Client: The target is the PUA domain of the 60S ribosome subunit biogenesis protein NIP7 homolog from Dictyostelium discoideum. The site consists mostly of strands, with a few loop residues.

Target sequence: KYKVWVKPSSEMSWMYGNNLLKAGLGRITEDTPANQGVVLFSMNDVPIGFGVTSKSTHECRKLDPQALVVYHYGDVG

Starting nanobody: QLQLVESGGGLVQAGGSMRLSCAASRNDALKNGGWHRQAPGKQRELVAKIIGDKTSYADSVKGRFTISRDNTKNTVYLQMNSLKVEDTAVYYCAALDSSDWKLYWGQGTQVTVSS

Folding the sequences together gives this model.
Amino acid sequence: KYKVWVKPSSEMSWMYGNNLLKAGLGRITEDTPANQGVVLFSMNDVPIGFGVTSKSTHECRKLDPQALVVYHYGDVG
Amino acid sequence: QLQLVESGGGLVQAGGSMRLSCAASRNDALKNGGWHRQAPGKQRELVAKIIGDKTSYADSVKGRFTISRDNTKNTVYLQMNSLKVEDTAVYYCAALDSSDWKLYWGQGTQVTVSS
């Protein structure tokens, strides 16, 4: 139900096991809570992993580009 | 339905040690597990995770905390050494269950570090 889309520039970093930062956040589903399990996708809607949000959808809008938004819990690579 | 139960929290003096346990109600449920914490007035944050055989730690706890897993007991542990007052928080166990790919949380255990 809750989804996060990762910008192309951050896909490789995610596939190496790094957390997702605001700068790499392409889209996030409306009203996603913090501390929520999410499925991560490329911007082409290809699933690339699973994570736990650090911030809600609303909080993500006002974050610095270096702020952490999703903890890496797994990837498909 | 997976259930996670934390234990081991309590009161400890700064500089002390404490071990937290997280027991799962089903085998194989803790392959992708972690500990998060929430201090009063702050957002919940990741402390440590163990994903398969790989461990990772928040910078604030590296060198002091160790996460481990005992598959025979379906339990993930967090060994906390050199505790600081700043480590005071409710500690939550989290698991990404590979059978359904849902995230489960425990109810939390309070850790209080006194000076």

Consultant: Everything I say about contacts and binding comes from computed structures, not measurements. Numbering runs sequentially along each chain, without an antibody scheme. Each variant is compared with the reference, the best design so far.

Client: In the binder's CDR1, Gly34 only grazes target Tyr73. What does G34R do?

Consultant: Predicted affinity is far lower, and no reliable binding pose emerges. There may be too little room for a long, charged side chain.

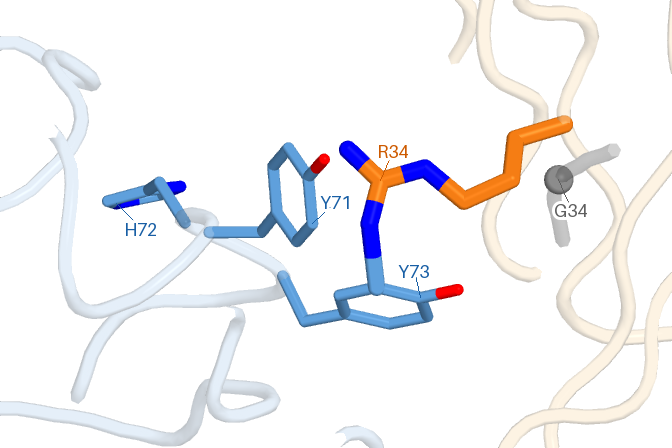
G34R beside target Tyr71, His72 and Tyr73, with the old residue gray, the new one orange and the target's residues blue. Here and below, any dashes link polar atoms that lie close in one sampled model; the text goes by what most predictions agree on, which may be fewer bonds.

Client: What about L96Y in CDR3, where leucine rests against target Phe50 and Tyr73?

Consultant: This replacement is predicted to strengthen binding, and the variant becomes the reference. Tyr96 keeps both contacts, adds packing against target Gly37 and Gly51, and hydrogen bonds to the backbone of Val38 and Gly51. Binder Asn32 also gains contact with Phe50. The target's glycines probably leave the backbone accessible to a flat ring tipped with a hydroxyl.

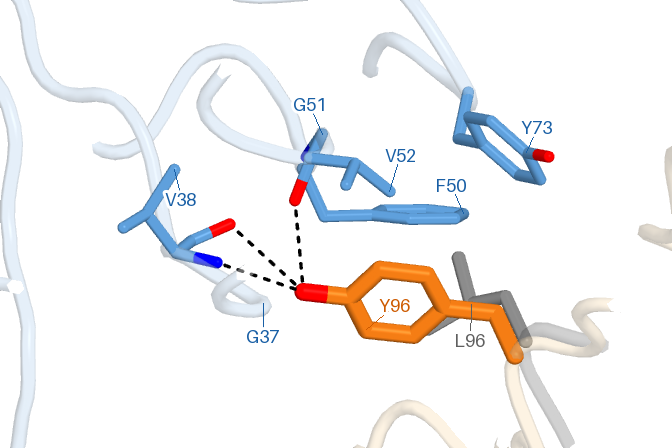
L96Y with target Gly37, Val38, Phe50, Gly51, Val52 and Tyr73.

Client: Lys49 in CDR2 hydrogen bonds to the backbone of target His72. How does K49D fare?

Consultant: It is predicted to weaken binding greatly, leaving the binder's placement uncertain. Aspartate is shorter and oppositely charged, and presumably cannot replace lysine as a donor to a backbone carbonyl.

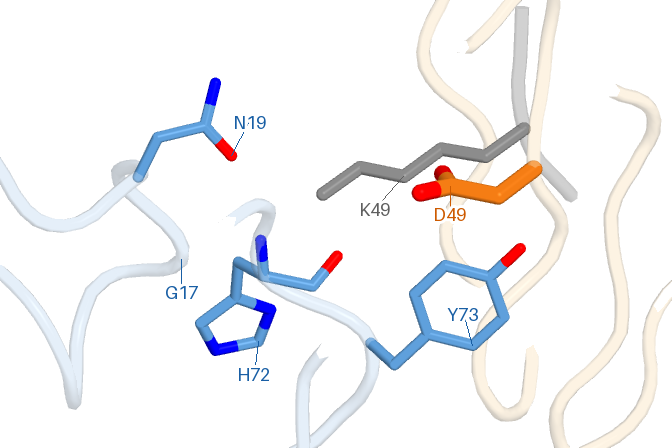
K49D with target Gly17, Asn19, His72 and Tyr73.

Client: Leu103 in CDR3 lies against target Gly37 and Val52. What happens with L103N?

Consultant: Predicted affinity is much lower, with no dependable pose to inspect. Asparagine is close to leucine in size, but its polar amide is probably a poor match for this nonpolar patch.

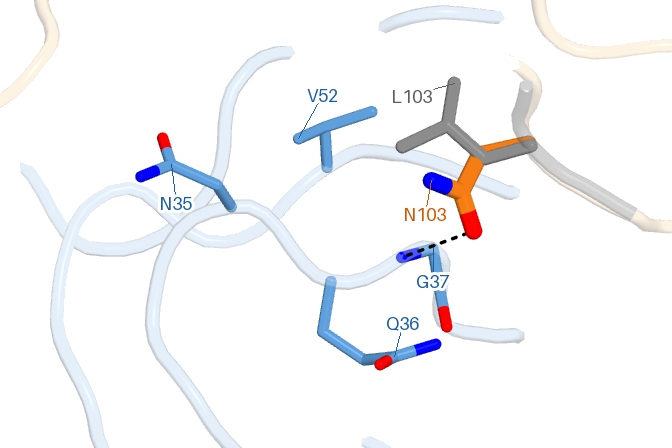
L103N with target Asn35, Gln36, Gly37 and Val52.

Client: And G34K, at the glycine that brushes target Tyr73?

Consultant: Lysine is predicted to weaken binding sharply, and the complex has no convincing arrangement. As with arginine, either bulk or buried charge could be responsible.

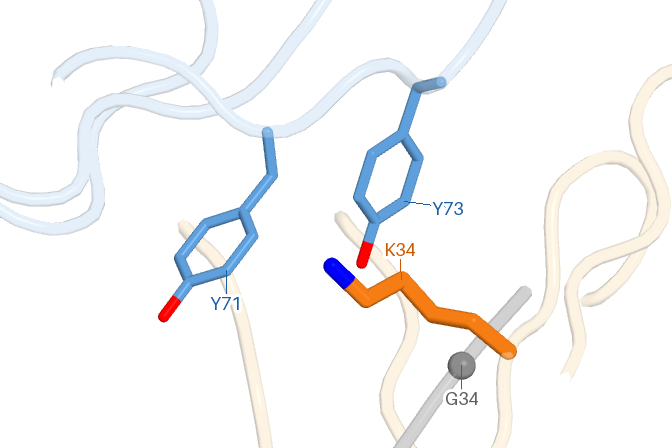
G34K near target Tyr71 and Tyr73.

Client: Its CDR1 neighbor Gly33 also makes only faint contact with target Tyr73. What does G33A give?

Consultant: Predicted affinity is higher, so the reference now carries G33A along with L96Y. Alanine's contact with Tyr73 is still faint, so the contacts don't explain the gain. It may steady the loop, since alanine allows fewer backbone conformations than glycine.

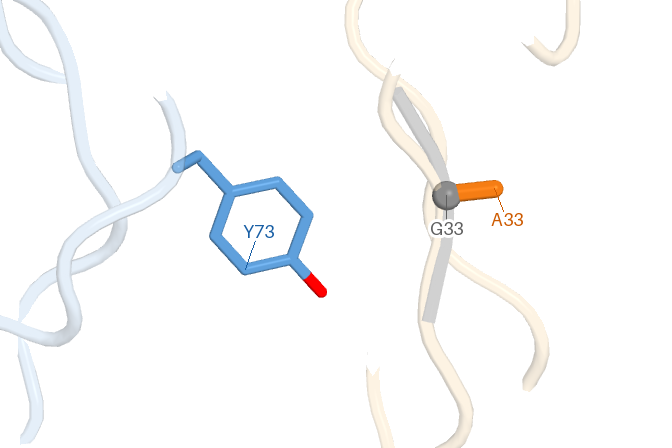
G33A near target Tyr73.

Client: Trp101 in CDR3 leans on target Phe50. How does W101Y compare?

Consultant: Predicted affinity is about the same, and the reference keeps tryptophan. Tyr101 has no consistent target contact, while binder Lys49 gains a hydrogen bond to target Asn19. The tryptophan's packing may contribute little.

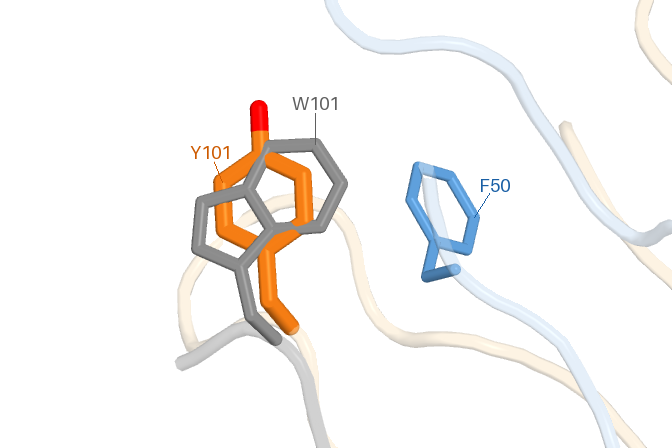
W101Y beside target Phe50.

Client: Ala94 in CDR3 just reaches target Tyr73. What about A94S?

Consultant: It is predicted to weaken binding, so alanine stays. Serine does form a hydrogen bond to Tyr73, but that may not repay the cost of taking its hydroxyl out of water.

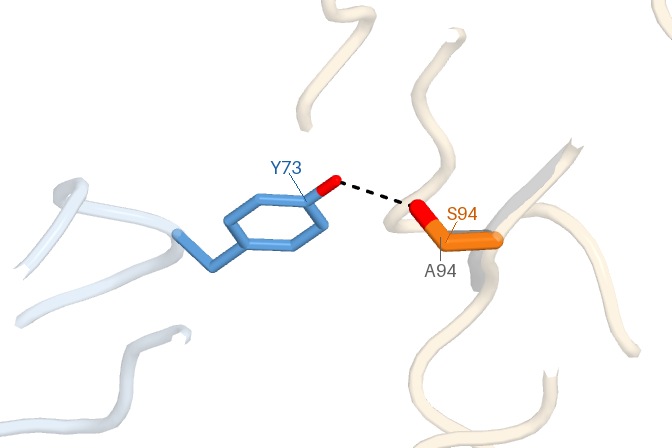
A94S beside target Tyr73.

Client: What does G34N do to the glycine's glancing contact with target Tyr73?

Consultant: Predicted affinity is far lower, and the pose is too uncertain to read contacts from. Asparagine is neutral, which suggests that charge alone is not the trouble at this position.

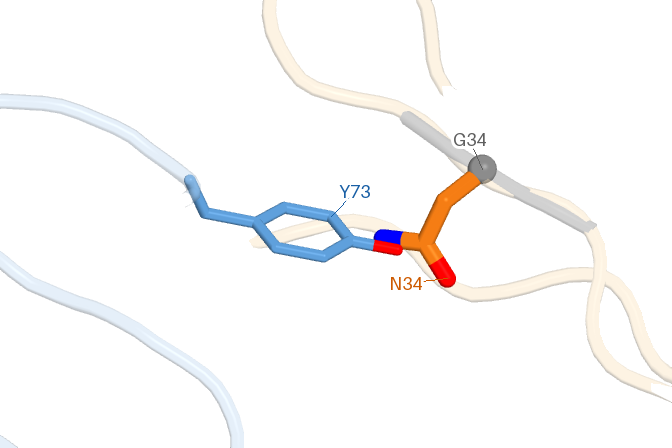
G34N laid onto the reference's pose, near target Tyr73.

Client: And L103Q, where leucine covers target Gly37 and Val52?

Consultant: Glutamine is predicted to weaken binding severely, with no trustworthy placement of the binder. It is longer than asparagine, yet fares similarly, so the loss of leucine's nonpolar packing is a likelier cause than reach.

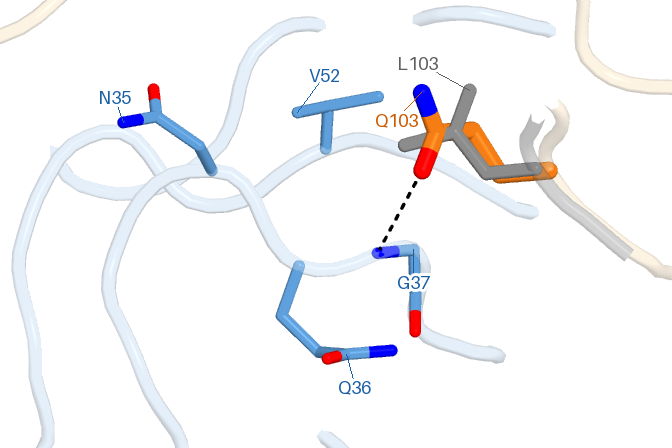
L103Q with target Asn35, Gln36, Gly37 and Val52.

Client: What if W101F replaces the tryptophan resting on target Phe50?

Consultant: Predicted affinity is essentially unchanged, and the reference stands. Phe101 makes no lasting contact with the target. Both smaller rings give up the Phe50 contact at no evident cost, which suggests it is dispensable.

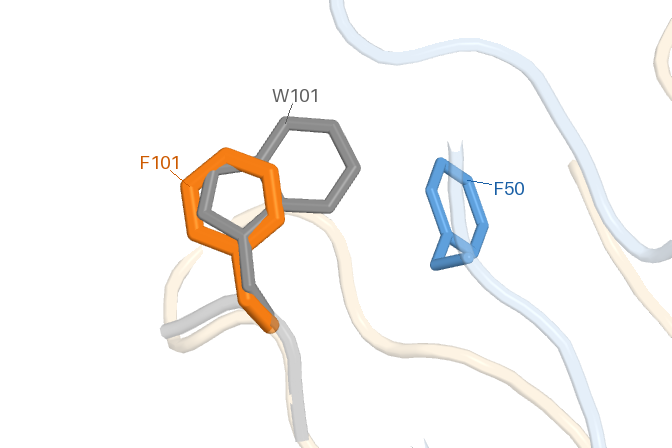
W101F beside target Phe50.

Client: G34L puts a hydrophobic side chain where glycine skims target Tyr73. What is the result?

Consultant: Predicted affinity is much lower, and no credible pose results. A nonpolar residue fares like the polar and charged ones, pointing to a lack of space or a need for glycine's backbone freedom.

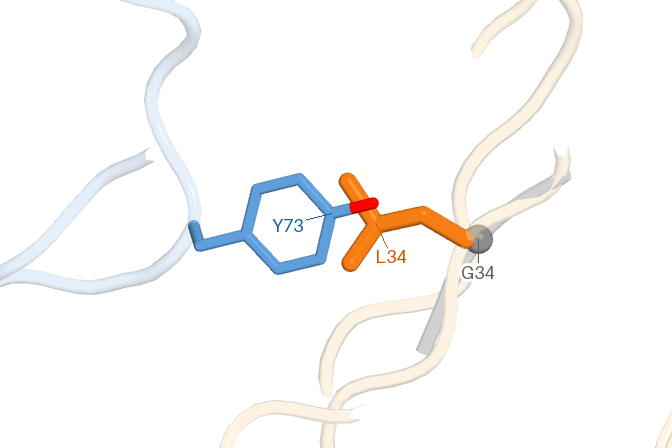
G34L laid onto the reference's pose, near target Tyr73.

Client: How about G34T, at that same light contact with target Tyr73?

Consultant: Threonine is predicted to weaken binding greatly. It still only grazes Tyr73, but binder Asn32 and Trp101 lose their packing against target Phe50, and binder Tyr96 loses its packing against target Gly51. The branched side chain seems to disturb how the surrounding loops sit.

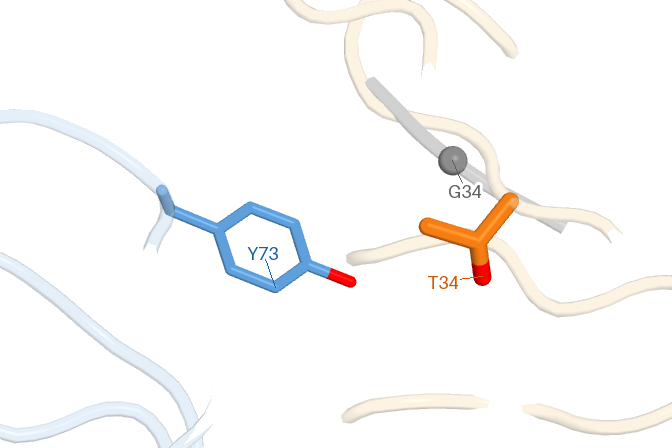
G34T near target Tyr73.

Client: What does L103P do, given leucine's contacts with target Gly37 and Val52?

Consultant: Predicted affinity is far lower. Proline keeps Gly37 but loses Val52, and binder Trp105 loses both its packing and its hydrogen bond with target Asn35. Binder Asn32 gains packing and a backbone hydrogen bond with target Tyr73, and binder Trp101 meets target Val39. Proline probably distorts the end of CDR3, shifting the binder into a poorer fit despite these new contacts.

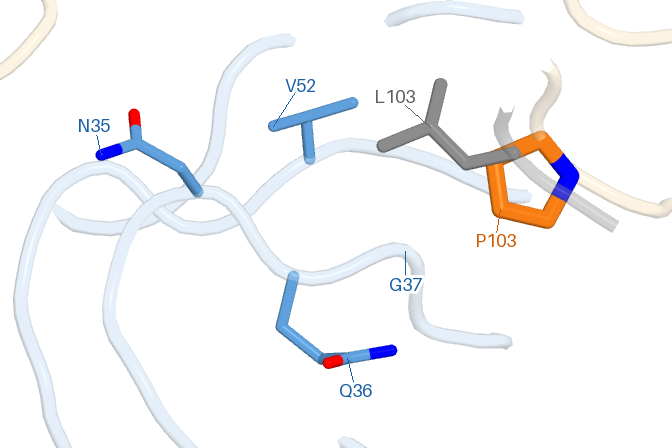
L103P with target Asn35, Gln36, Gly37 and Val52.

Client: And G34S, where glycine hardly meets target Tyr73?

Consultant: Even serine is predicted to weaken binding sharply. Its own contact with Tyr73 stays marginal. Binder Tyr96 picks up target Val52 but loses its packing and hydrogen bond with Gly51, and binder Arg44 comes off target Asn35. Apparently even a small side chain here unsettles the interface.

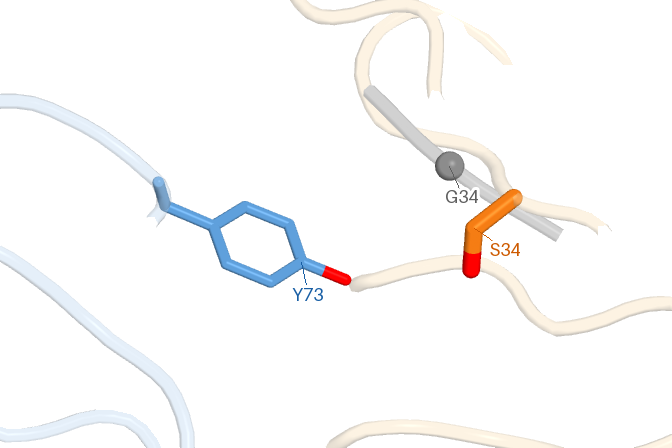
G34S near target Tyr73.

Client: Asn32 in CDR1 sits against target Phe50 in the reference. How does N32Y fare?

Consultant: Predicted affinity is higher, and this variant becomes the reference. Tyr32 packs against the same Phe50, with no new partner. An aromatic ring probably covers that phenylalanine better than a small polar amide does.

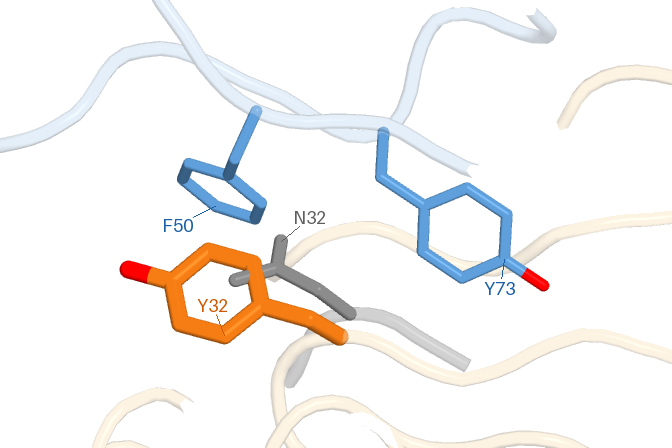
N32Y with target Phe50 and Tyr73.

Client: Which design is best overall?

Consultant: The one combining N32Y, G33A and L96Y. Its predicted affinity is far higher than the starting nanobody's, and its interface is modelled with confidence.

Final sequence: QLQLVESGGGLVQAGGSMRLSCAASRNDALKYAGWHRQAPGKQRELVAKIIGDKTSYADSVKGRFTISRDNTKNTVYLQMNSLKVEDTAVYYCAAYDSSDWKLYWGQGTQVTVSS

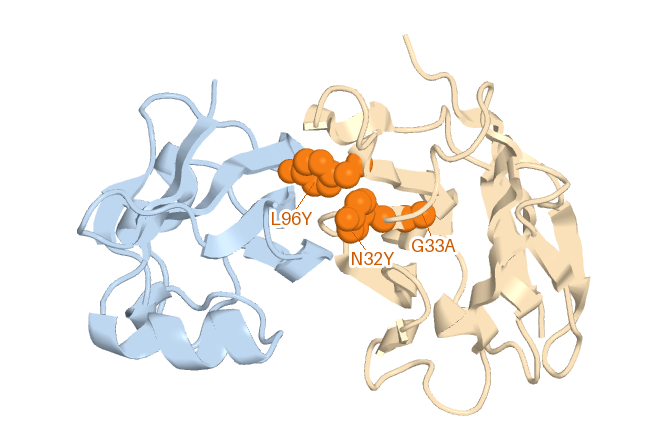
The whole final complex, with the target pale blue, the binder pale orange and the side chains from N32Y, G33A and L96Y as orange spheres.

Client: So what does this target want from a binder?

Consultant: The predictions favor covering its aromatic residues while hydrogen bonding to its backbone. Binder Tyr96 does both, lying against target Phe50 and Tyr73 and bonding to Val38 and Gly51. They also favor tyrosine at binder position 32 against Phe50, alanine at 33, lysine at 49 as a donor to target His72, and nonpolar leucine at 103 over target Gly37 and Val52. Position 101 accepts tryptophan, tyrosine or phenylalanine about equally.

Other binder residues complete the modelled interface, though no variant tests them. Framework His36 and Leu46 meet target Tyr71, Gln43 meets target Lys55, and Arg44 and Trp105 meet target Asn35, while CDR2 Ile51 rests on target Tyr73.

On the binder, the predictions argue against aspartate at 49, serine at 94, and amides or proline at 103. Most consistently, they favor keeping glycine at 34, where every side chain tried is predicted to weaken binding greatly, although the glycine itself scarcely contacts the target.